Target, a bacterial DUF1771 domain-containing protein: MNQDTIHQLHREAARQHELAAHSHRTASEHNEKGDNPAGNWHMQRAQEFSDRAYELAKEAHNKSGQIESL

Starting design, an antibody Fv: VH: QVQLVQSGAEVKKPGSSVKVSCKASGYTFTYSFLHWVRQAPGQGLEWMGEIVLGNGDTDYNQRFKGRVTITADESTSTAYMELSSLRSEDTAVYYCARPGDYLTTPMAIWGQGTLVTVSS VL: DIVMTQTPLSLSVTPGQPASISCRSSQSLPEIDGIYFLHWYLQKPGQSPQLLIYEGSKRASGVPDRFSGSGSGTDFTLKISRVEAEDVGVYYCMQDYEPPITFGQGTKLEIK

The site lay on the target's helices. In the starting model, both antibody chains gathered around target Trp41. The heavy chain also covered the stretch from target Gln44 to Glu59, while the light chain reached target Arg15, Leu19, His22 and their neighbours. Residues are numbered sequentially along each chain, not by an antibody scheme. All structures were modelled, and all effects on binding were predicted from them, not measured.

The first variant had valine in place of light-chain Ile35, and its predicted binding was on a par with that of the starting design, which remained the current lead. In CDR-L1, isoleucine had rested against target Arg15. Valine kept that contact and also met target Leu19, so the extra carbon of isoleucine seemed dispensable.

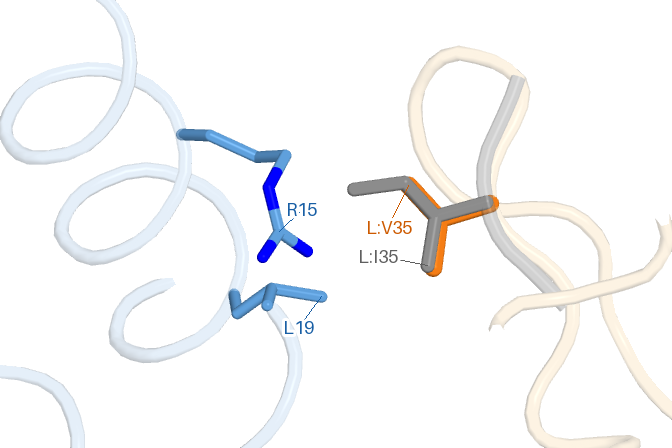
Valine in place of light-chain Ile35 near target Arg15 and Leu19, with the old side chain gray, the new one orange and target residues blue. In every panel, a dashed line is a polar contact in that particular model; the description keeps to bonds found in a majority of the models.

With asparagine in place of light-chain Pro30, predicted binding stayed put. This CDR-L1 proline had only grazed target His22, and asparagine found no lasting partner. Light-chain Phe37 gained contact with that histidine, while light-chain Tyr97 lost hydrogen bonds to target Thr26 and Trp41. The substitution was not kept.

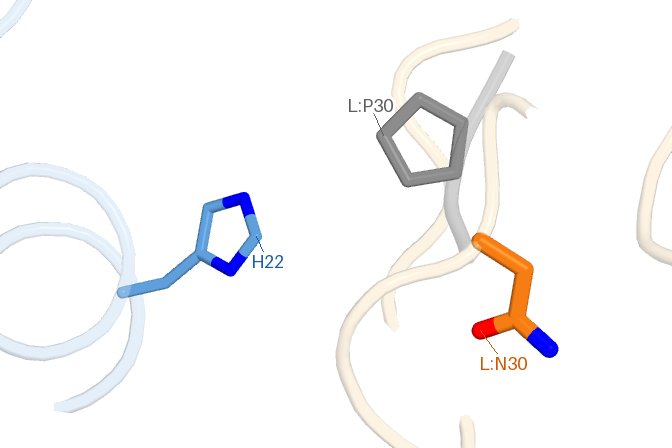
Asparagine in place of light-chain Pro30, beside target His22.

Tyrosine in place of light-chain Pro99 was predicted to make the antibody stick less tightly. The CDR-L3 proline had lain against target Trp41, but the variant could not be placed reliably on the target, leaving its contacts unknown. A bulky ring may have crowded the tryptophan, or the loop may have needed proline's rigidity. Proline stayed.

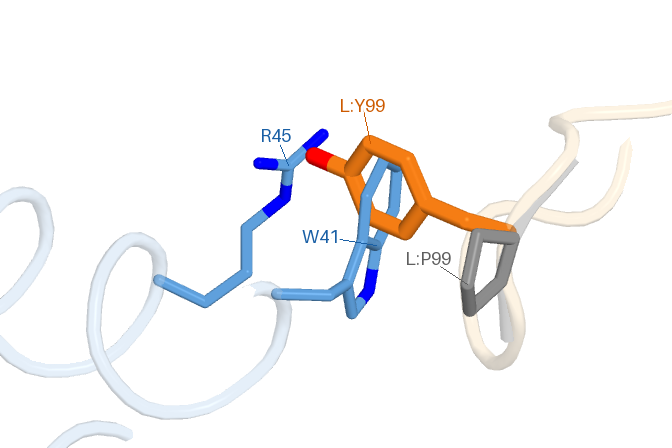
Tyrosine in place of light-chain Pro99, laid onto the earlier design's pose, with target Trp41 and Arg45.

For alanine in place of light-chain Pro30 together with serine in place of light-chain Asp33, the computed result was parity with the current lead. Neither new residue held a steady contact. The repulsion between the aspartate and target Glu18 disappeared, and light-chain Glu31 hydrogen-bonded to target His22. Lost heavy-chain packing against target Trp41 and Glu55 may have offset these gains, and neither substitution was kept.

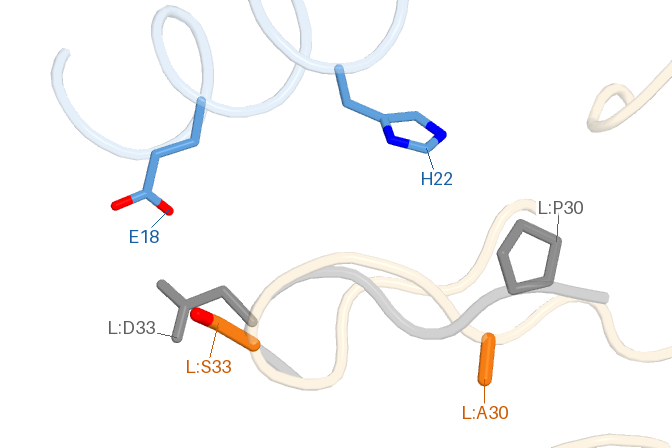
Alanine and serine in place of light-chain Pro30 and Asp33, near target Glu18 and His22.

With arginine in place of heavy-chain Ser32, predicted binding went up. In CDR-H1, serine had scarcely reached target Glu48, whereas the long, positively charged arginine formed a salt bridge with it. That pairing apparently outweighed the nearby like charge of target Arg52 and some lost heavy-chain packing against target Trp41 and Glu55. Light-chain Ile32 also gained contact with target Glu18 and Leu19. This variant became the current lead.

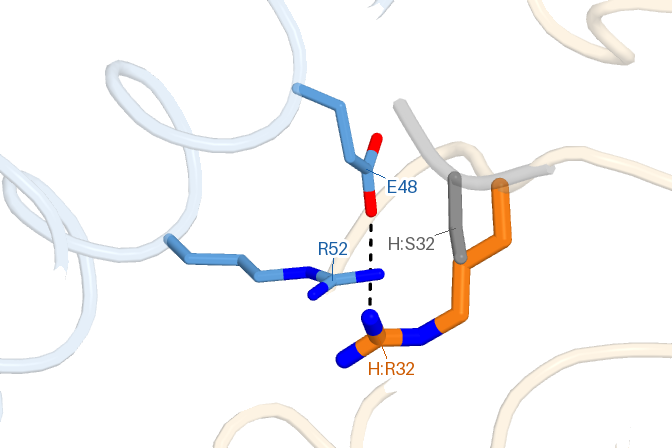
Arginine in place of heavy-chain Ser32, with target Glu48 and Arg52.

Leucine in place of light-chain Glu98 loosened the predicted hold on the target and was dropped. The CDR-L3 glutamate had hydrogen-bonded to target His30 and His42, while leucine leaned on target Ala38 instead. Heavy-chain Asp57 also lost its hydrogen bond to target Gln44, although contacts with target Trp41 were gained. A wholly nonpolar side chain may have been a poor match for this histidine-lined spot.

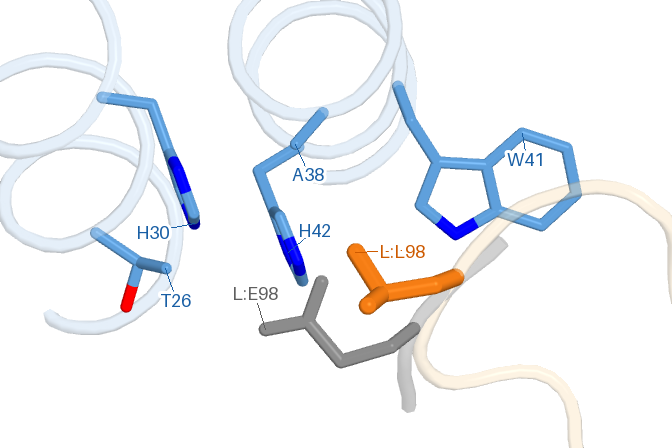
Leucine in place of light-chain Glu98, near target His30, Ala38 and His42.

Binding was next computed for leucine in place of heavy-chain Phe29, and it came out level with the current lead. This CDR-H1 phenylalanine had already lost its initial contact with target Glu55, and leucine did not engage the target either, which probably explained the indifference. Phenylalanine stayed.

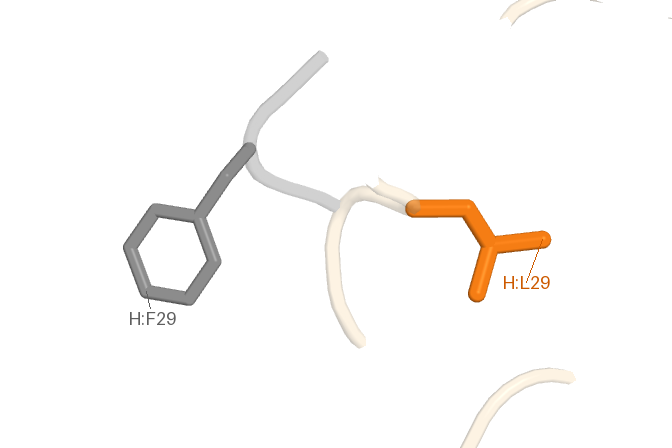
Leucine in place of heavy-chain Phe29, with the old binder laid onto the new pose and no target residue close enough to draw.

With aspartate in place of light-chain Ile35, expected binding held steady. Isoleucine by now touched both Arg15 and Leu19 of the target, and aspartate exchanged that packing for a salt bridge to the arginine. The new charge pair seemed worth about as much as the packing it replaced, and it was not carried forward.

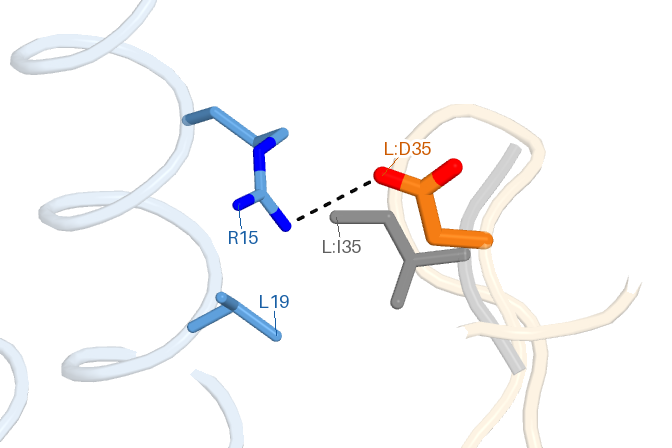
Aspartate in place of light-chain Ile35, beside target Arg15 and Leu19.

Tyrosine in place of light-chain Phe37 left the modelled antibody sticking much as before. The CDR-L1 ring still met target Leu19 and now reached target Phe49 too, while light-chain Tyr97 went from hydrogen bonding with target His22 to resting against it. The wider contact brought no evident net benefit, and the current lead stood.

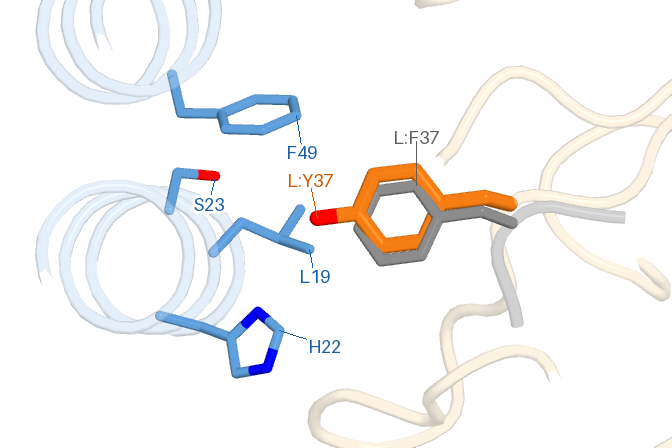
Tyrosine in place of light-chain Phe37, with target Leu19, His22, Ser23 and Phe49.

For threonine in place of heavy-chain Tyr102 combined with leucine in place of light-chain Ile101, the prediction was a large loss of binding, and the pair was dropped. The CDR-H3 tyrosine had lain across target Arg52 and Leu56, but the short threonine only brushed the latter. In CDR-L3, leucine preserved the contact with target Trp41. Salt bridges from heavy-chain Arg32 to target Glu48 and from heavy-chain Glu50 to target Arg45 broke, and light-chain Asp96 took over the pairing with Arg45. Losing the aromatic ring seemed the likelier cause, though neither substitution was tried alone.

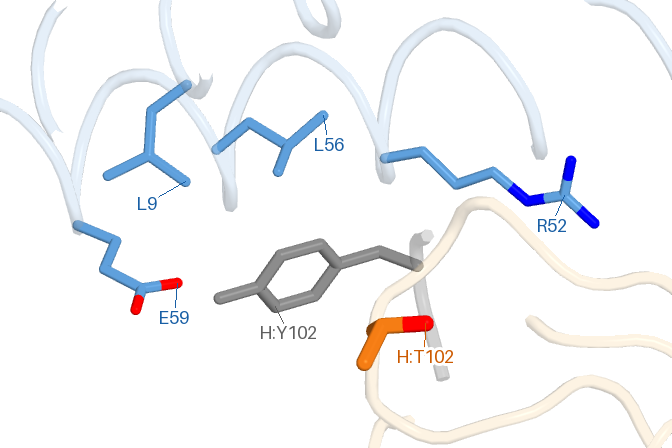
Threonine in place of heavy-chain Tyr102, near target Leu9, Arg52, Leu56 and Glu59.

With methionine in place of light-chain Ile35, predicted binding hardly moved. Methionine stayed against target Arg15 but gave up target Leu19. Valine, aspartate and methionine had now all matched isoleucine, suggesting a tolerant position where the arginine could be met by either packing or charge. Isoleucine was retained.

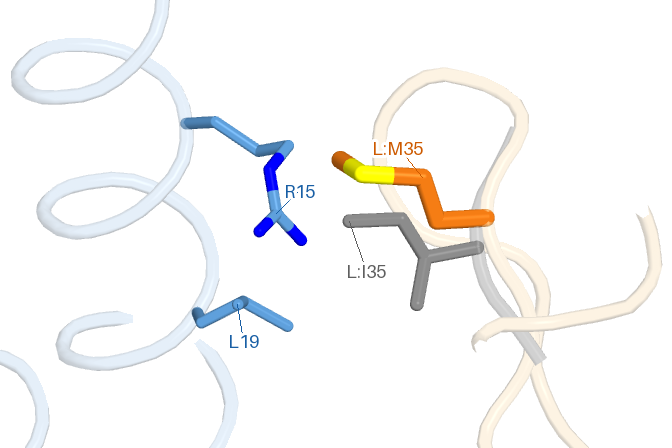
Methionine in place of light-chain Ile35, beside target Arg15 and Leu19.

Leucine in place of light-chain Phe37, together with threonine in place of light-chain Glu98, was predicted to make the antibody stick more tightly. Leucine kept the contact with target Leu19 and added target Phe49. Threonine gave up the glutamate's hydrogen bonds and only skimmed target Trp41 and His42, so those bonds were evidently not essential. Elsewhere, light-chain Asp33 gained a salt bridge to target Arg11 and heavy-chain Tyr102 met target Glu55, while light-chain Glu55 lost its bridge to target Arg15. Neither substitution could be credited separately, and both passed into the current lead.

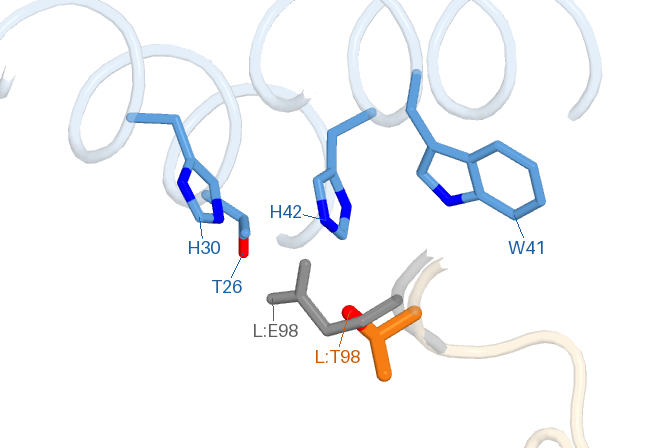
Threonine in place of light-chain Glu98, with target Thr26, His30, Trp41 and His42.

A variant with serine in place of heavy-chain Asp57 and methionine in place of light-chain Ile101 tied with the current lead in computed binding and was not kept. In CDR-H2, the aspartate's hydrogen bond to target Gln44 dwindled to a glancing contact, while methionine lay against target Trp41 as isoleucine had. The antibody also sat differently on the target, so these local changes were an uncertain guide to the result.

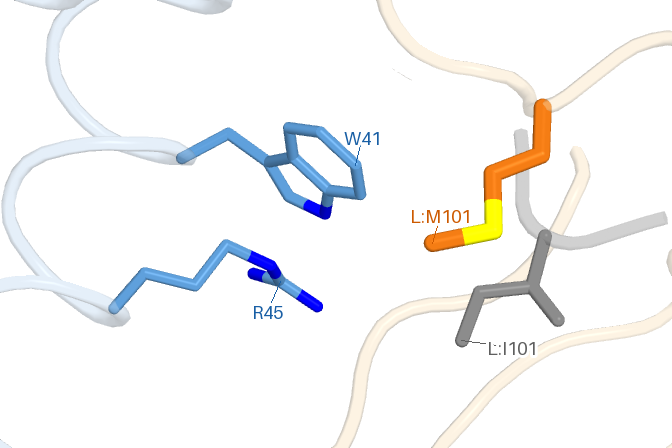
Methionine in place of light-chain Ile101, near target Trp41 and Arg45.

With glutamine in place of heavy-chain Arg32 and leucine in place of light-chain Tyr97, predicted binding went down. In the current lead, the arginine formed salt bridges with target Glu48 and Asp51, whereas neutral glutamine made no stable contact. In CDR-L3, leucine could not supply the tyrosine's hydrogen bond to target His22 and touched the surface only lightly. The loss fitted the earlier benefit of arginine on this acidic patch, but either substitution could have contributed. Both were dropped.

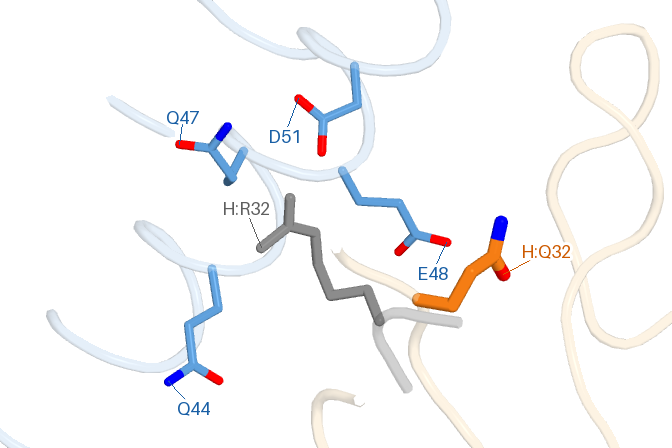
Glutamine in place of heavy-chain Arg32, with target Gln44, Gln47, Glu48 and Asp51.

Glutamine in place of light-chain Glu55, along with arginine in place of light-chain Ile101, made the expected grip far weaker. The CDR-L2 glutamate had sat near the like charge of target Glu12, and the isoleucine against target Trp41. No dependable arrangement of the new complex emerged, so contacts could not explain the result. One possibility was that arginine, unlike leucine or methionine, forced a charge into nonpolar packing close to target Arg45, but its effect was not isolated. The current lead was unchanged.

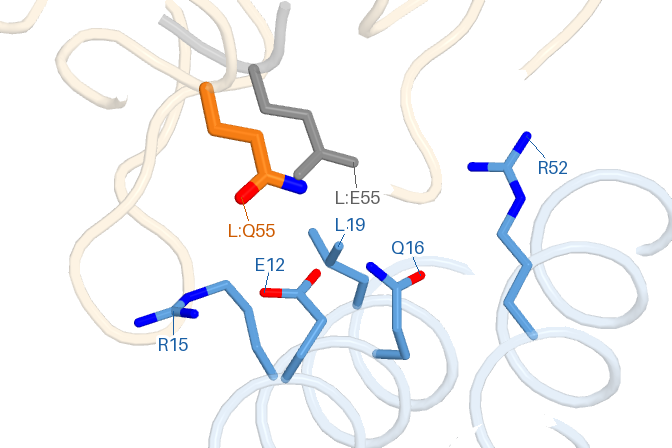
Glutamine in place of light-chain Glu55, near target Glu12, Arg15 and Gln16.

For tyrosine in place of heavy-chain Phe33, computed binding fell far below that of the current lead. The CDR-H1 phenylalanine had nestled against target Gln44, Arg45 and Glu48, and tyrosine kept only the last. Heavy-chain Arg32 and Glu50 lost their respective salt bridges to target Glu48 and Arg45, and Arg45 again turned to light-chain Asp96. The snug site apparently had no room for an added hydroxyl without disturbing the charge pairs around it. Phenylalanine stayed.

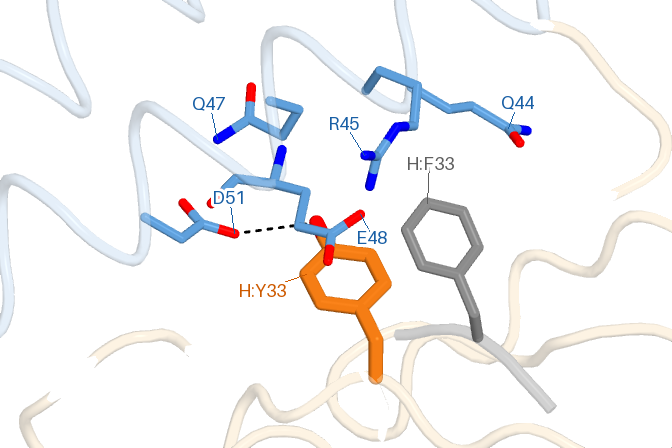
Tyrosine in place of heavy-chain Phe33, beside target Gln44, Arg45 and Glu48.

With phenylalanine in place of light-chain Tyr97, predicted binding stayed about where it was. Removing the hydroxyl ended the hydrogen bond to target His22, but the ring settled against that histidine. Aromatic contact therefore seemed sufficient here, although tyrosine remained in the current lead.

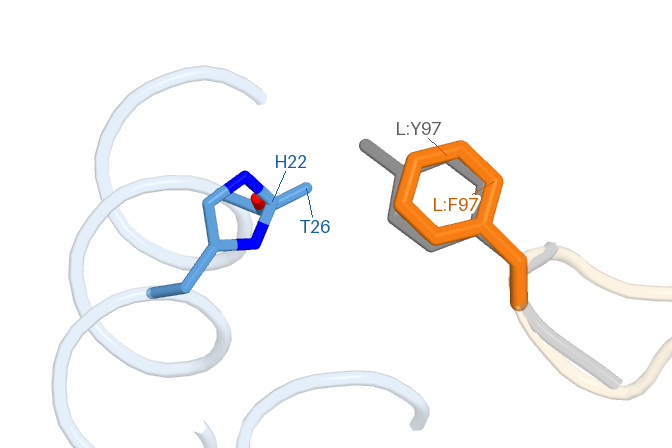
Phenylalanine in place of light-chain Tyr97, with target His22 and Thr26.

Arginine in place of heavy-chain Tyr31 tightened the predicted hold on the target. In the current lead this CDR-H1 tyrosine had no persistent contact. Arginine formed salt bridges with target Glu48 and Glu55 and a hydrogen bond to the backbone of that same Glu48. CDR-H3 contacts shifted as well: heavy-chain Thr104 gained packing against target Glu48 and Phe49, while its neighbours lost some of theirs. More positive charge seemed to suit this acidic helix face, and the substitution was carried forward.

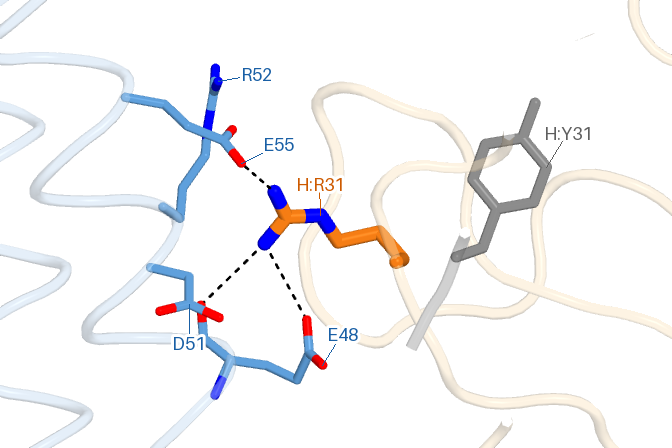
Arginine in place of heavy-chain Tyr31, near target Glu48, Asp51, Arg52 and Glu55.

That variant was the best overall. It carried arginine in place of both heavy-chain Tyr31 and Ser32, leucine in place of light-chain Phe37, and threonine in place of light-chain Glu98. Its predicted binding was far better than that of the starting design, with moderate confidence in the modelled interface.

Final design: VH: QVQLVQSGAEVKKPGSSVKVSCKASGYTFTRRFLHWVRQAPGQGLEWMGEIVLGNGDTDYNQRFKGRVTITADESTSTAYMELSSLRSEDTAVYYCARPGDYLTTPMAIWGQGTLVTVSS VL: DIVMTQTPLSLSVTPGQPASISCRSSQSLPEIDGIYLLHWYLQKPGQSPQLLIYEGSKRASGVPDRFSGSGSGTDFTLKISRVEAEDVGVYYCMQDYTPPITFGQGTKLEIK

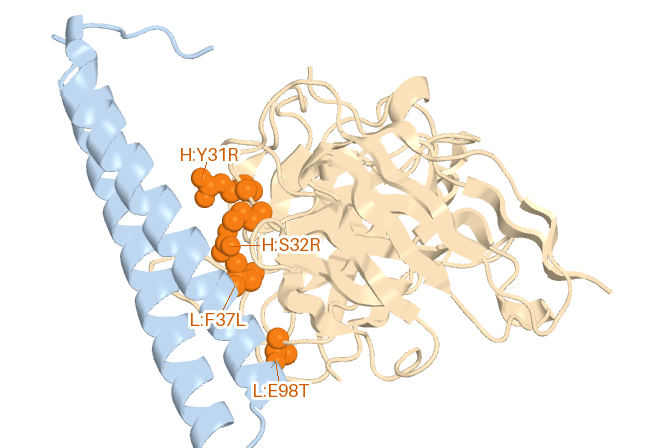
The whole final complex, with the target pale blue, the binder pale orange and side chains that differ from the start as orange spheres.

Overall, the predictions favored arginines at heavy-chain positions 31 and 32, facing the target's acidic Glu48, Asp51 and Glu55. Beside them, they favored phenylalanine at heavy-chain 33, an intact salt bridge from heavy-chain Glu50 to target Arg45, and probably a large aromatic residue at heavy-chain 102. Target Trp41 was best served by proline at light-chain 99 and a nonpolar side chain at light-chain 101, while target His22 accepted either tyrosine or phenylalanine at light-chain 97. Leucine at light-chain 37 and threonine at light-chain 98 were favored as a pair. Light-chain 30 and 35 and heavy-chain 29 tolerated every replacement tried. The predictions argued against tyrosine at heavy-chain 33 or light-chain 99, leucine at light-chain 98 and, less certainly, a positive charge at light-chain 101.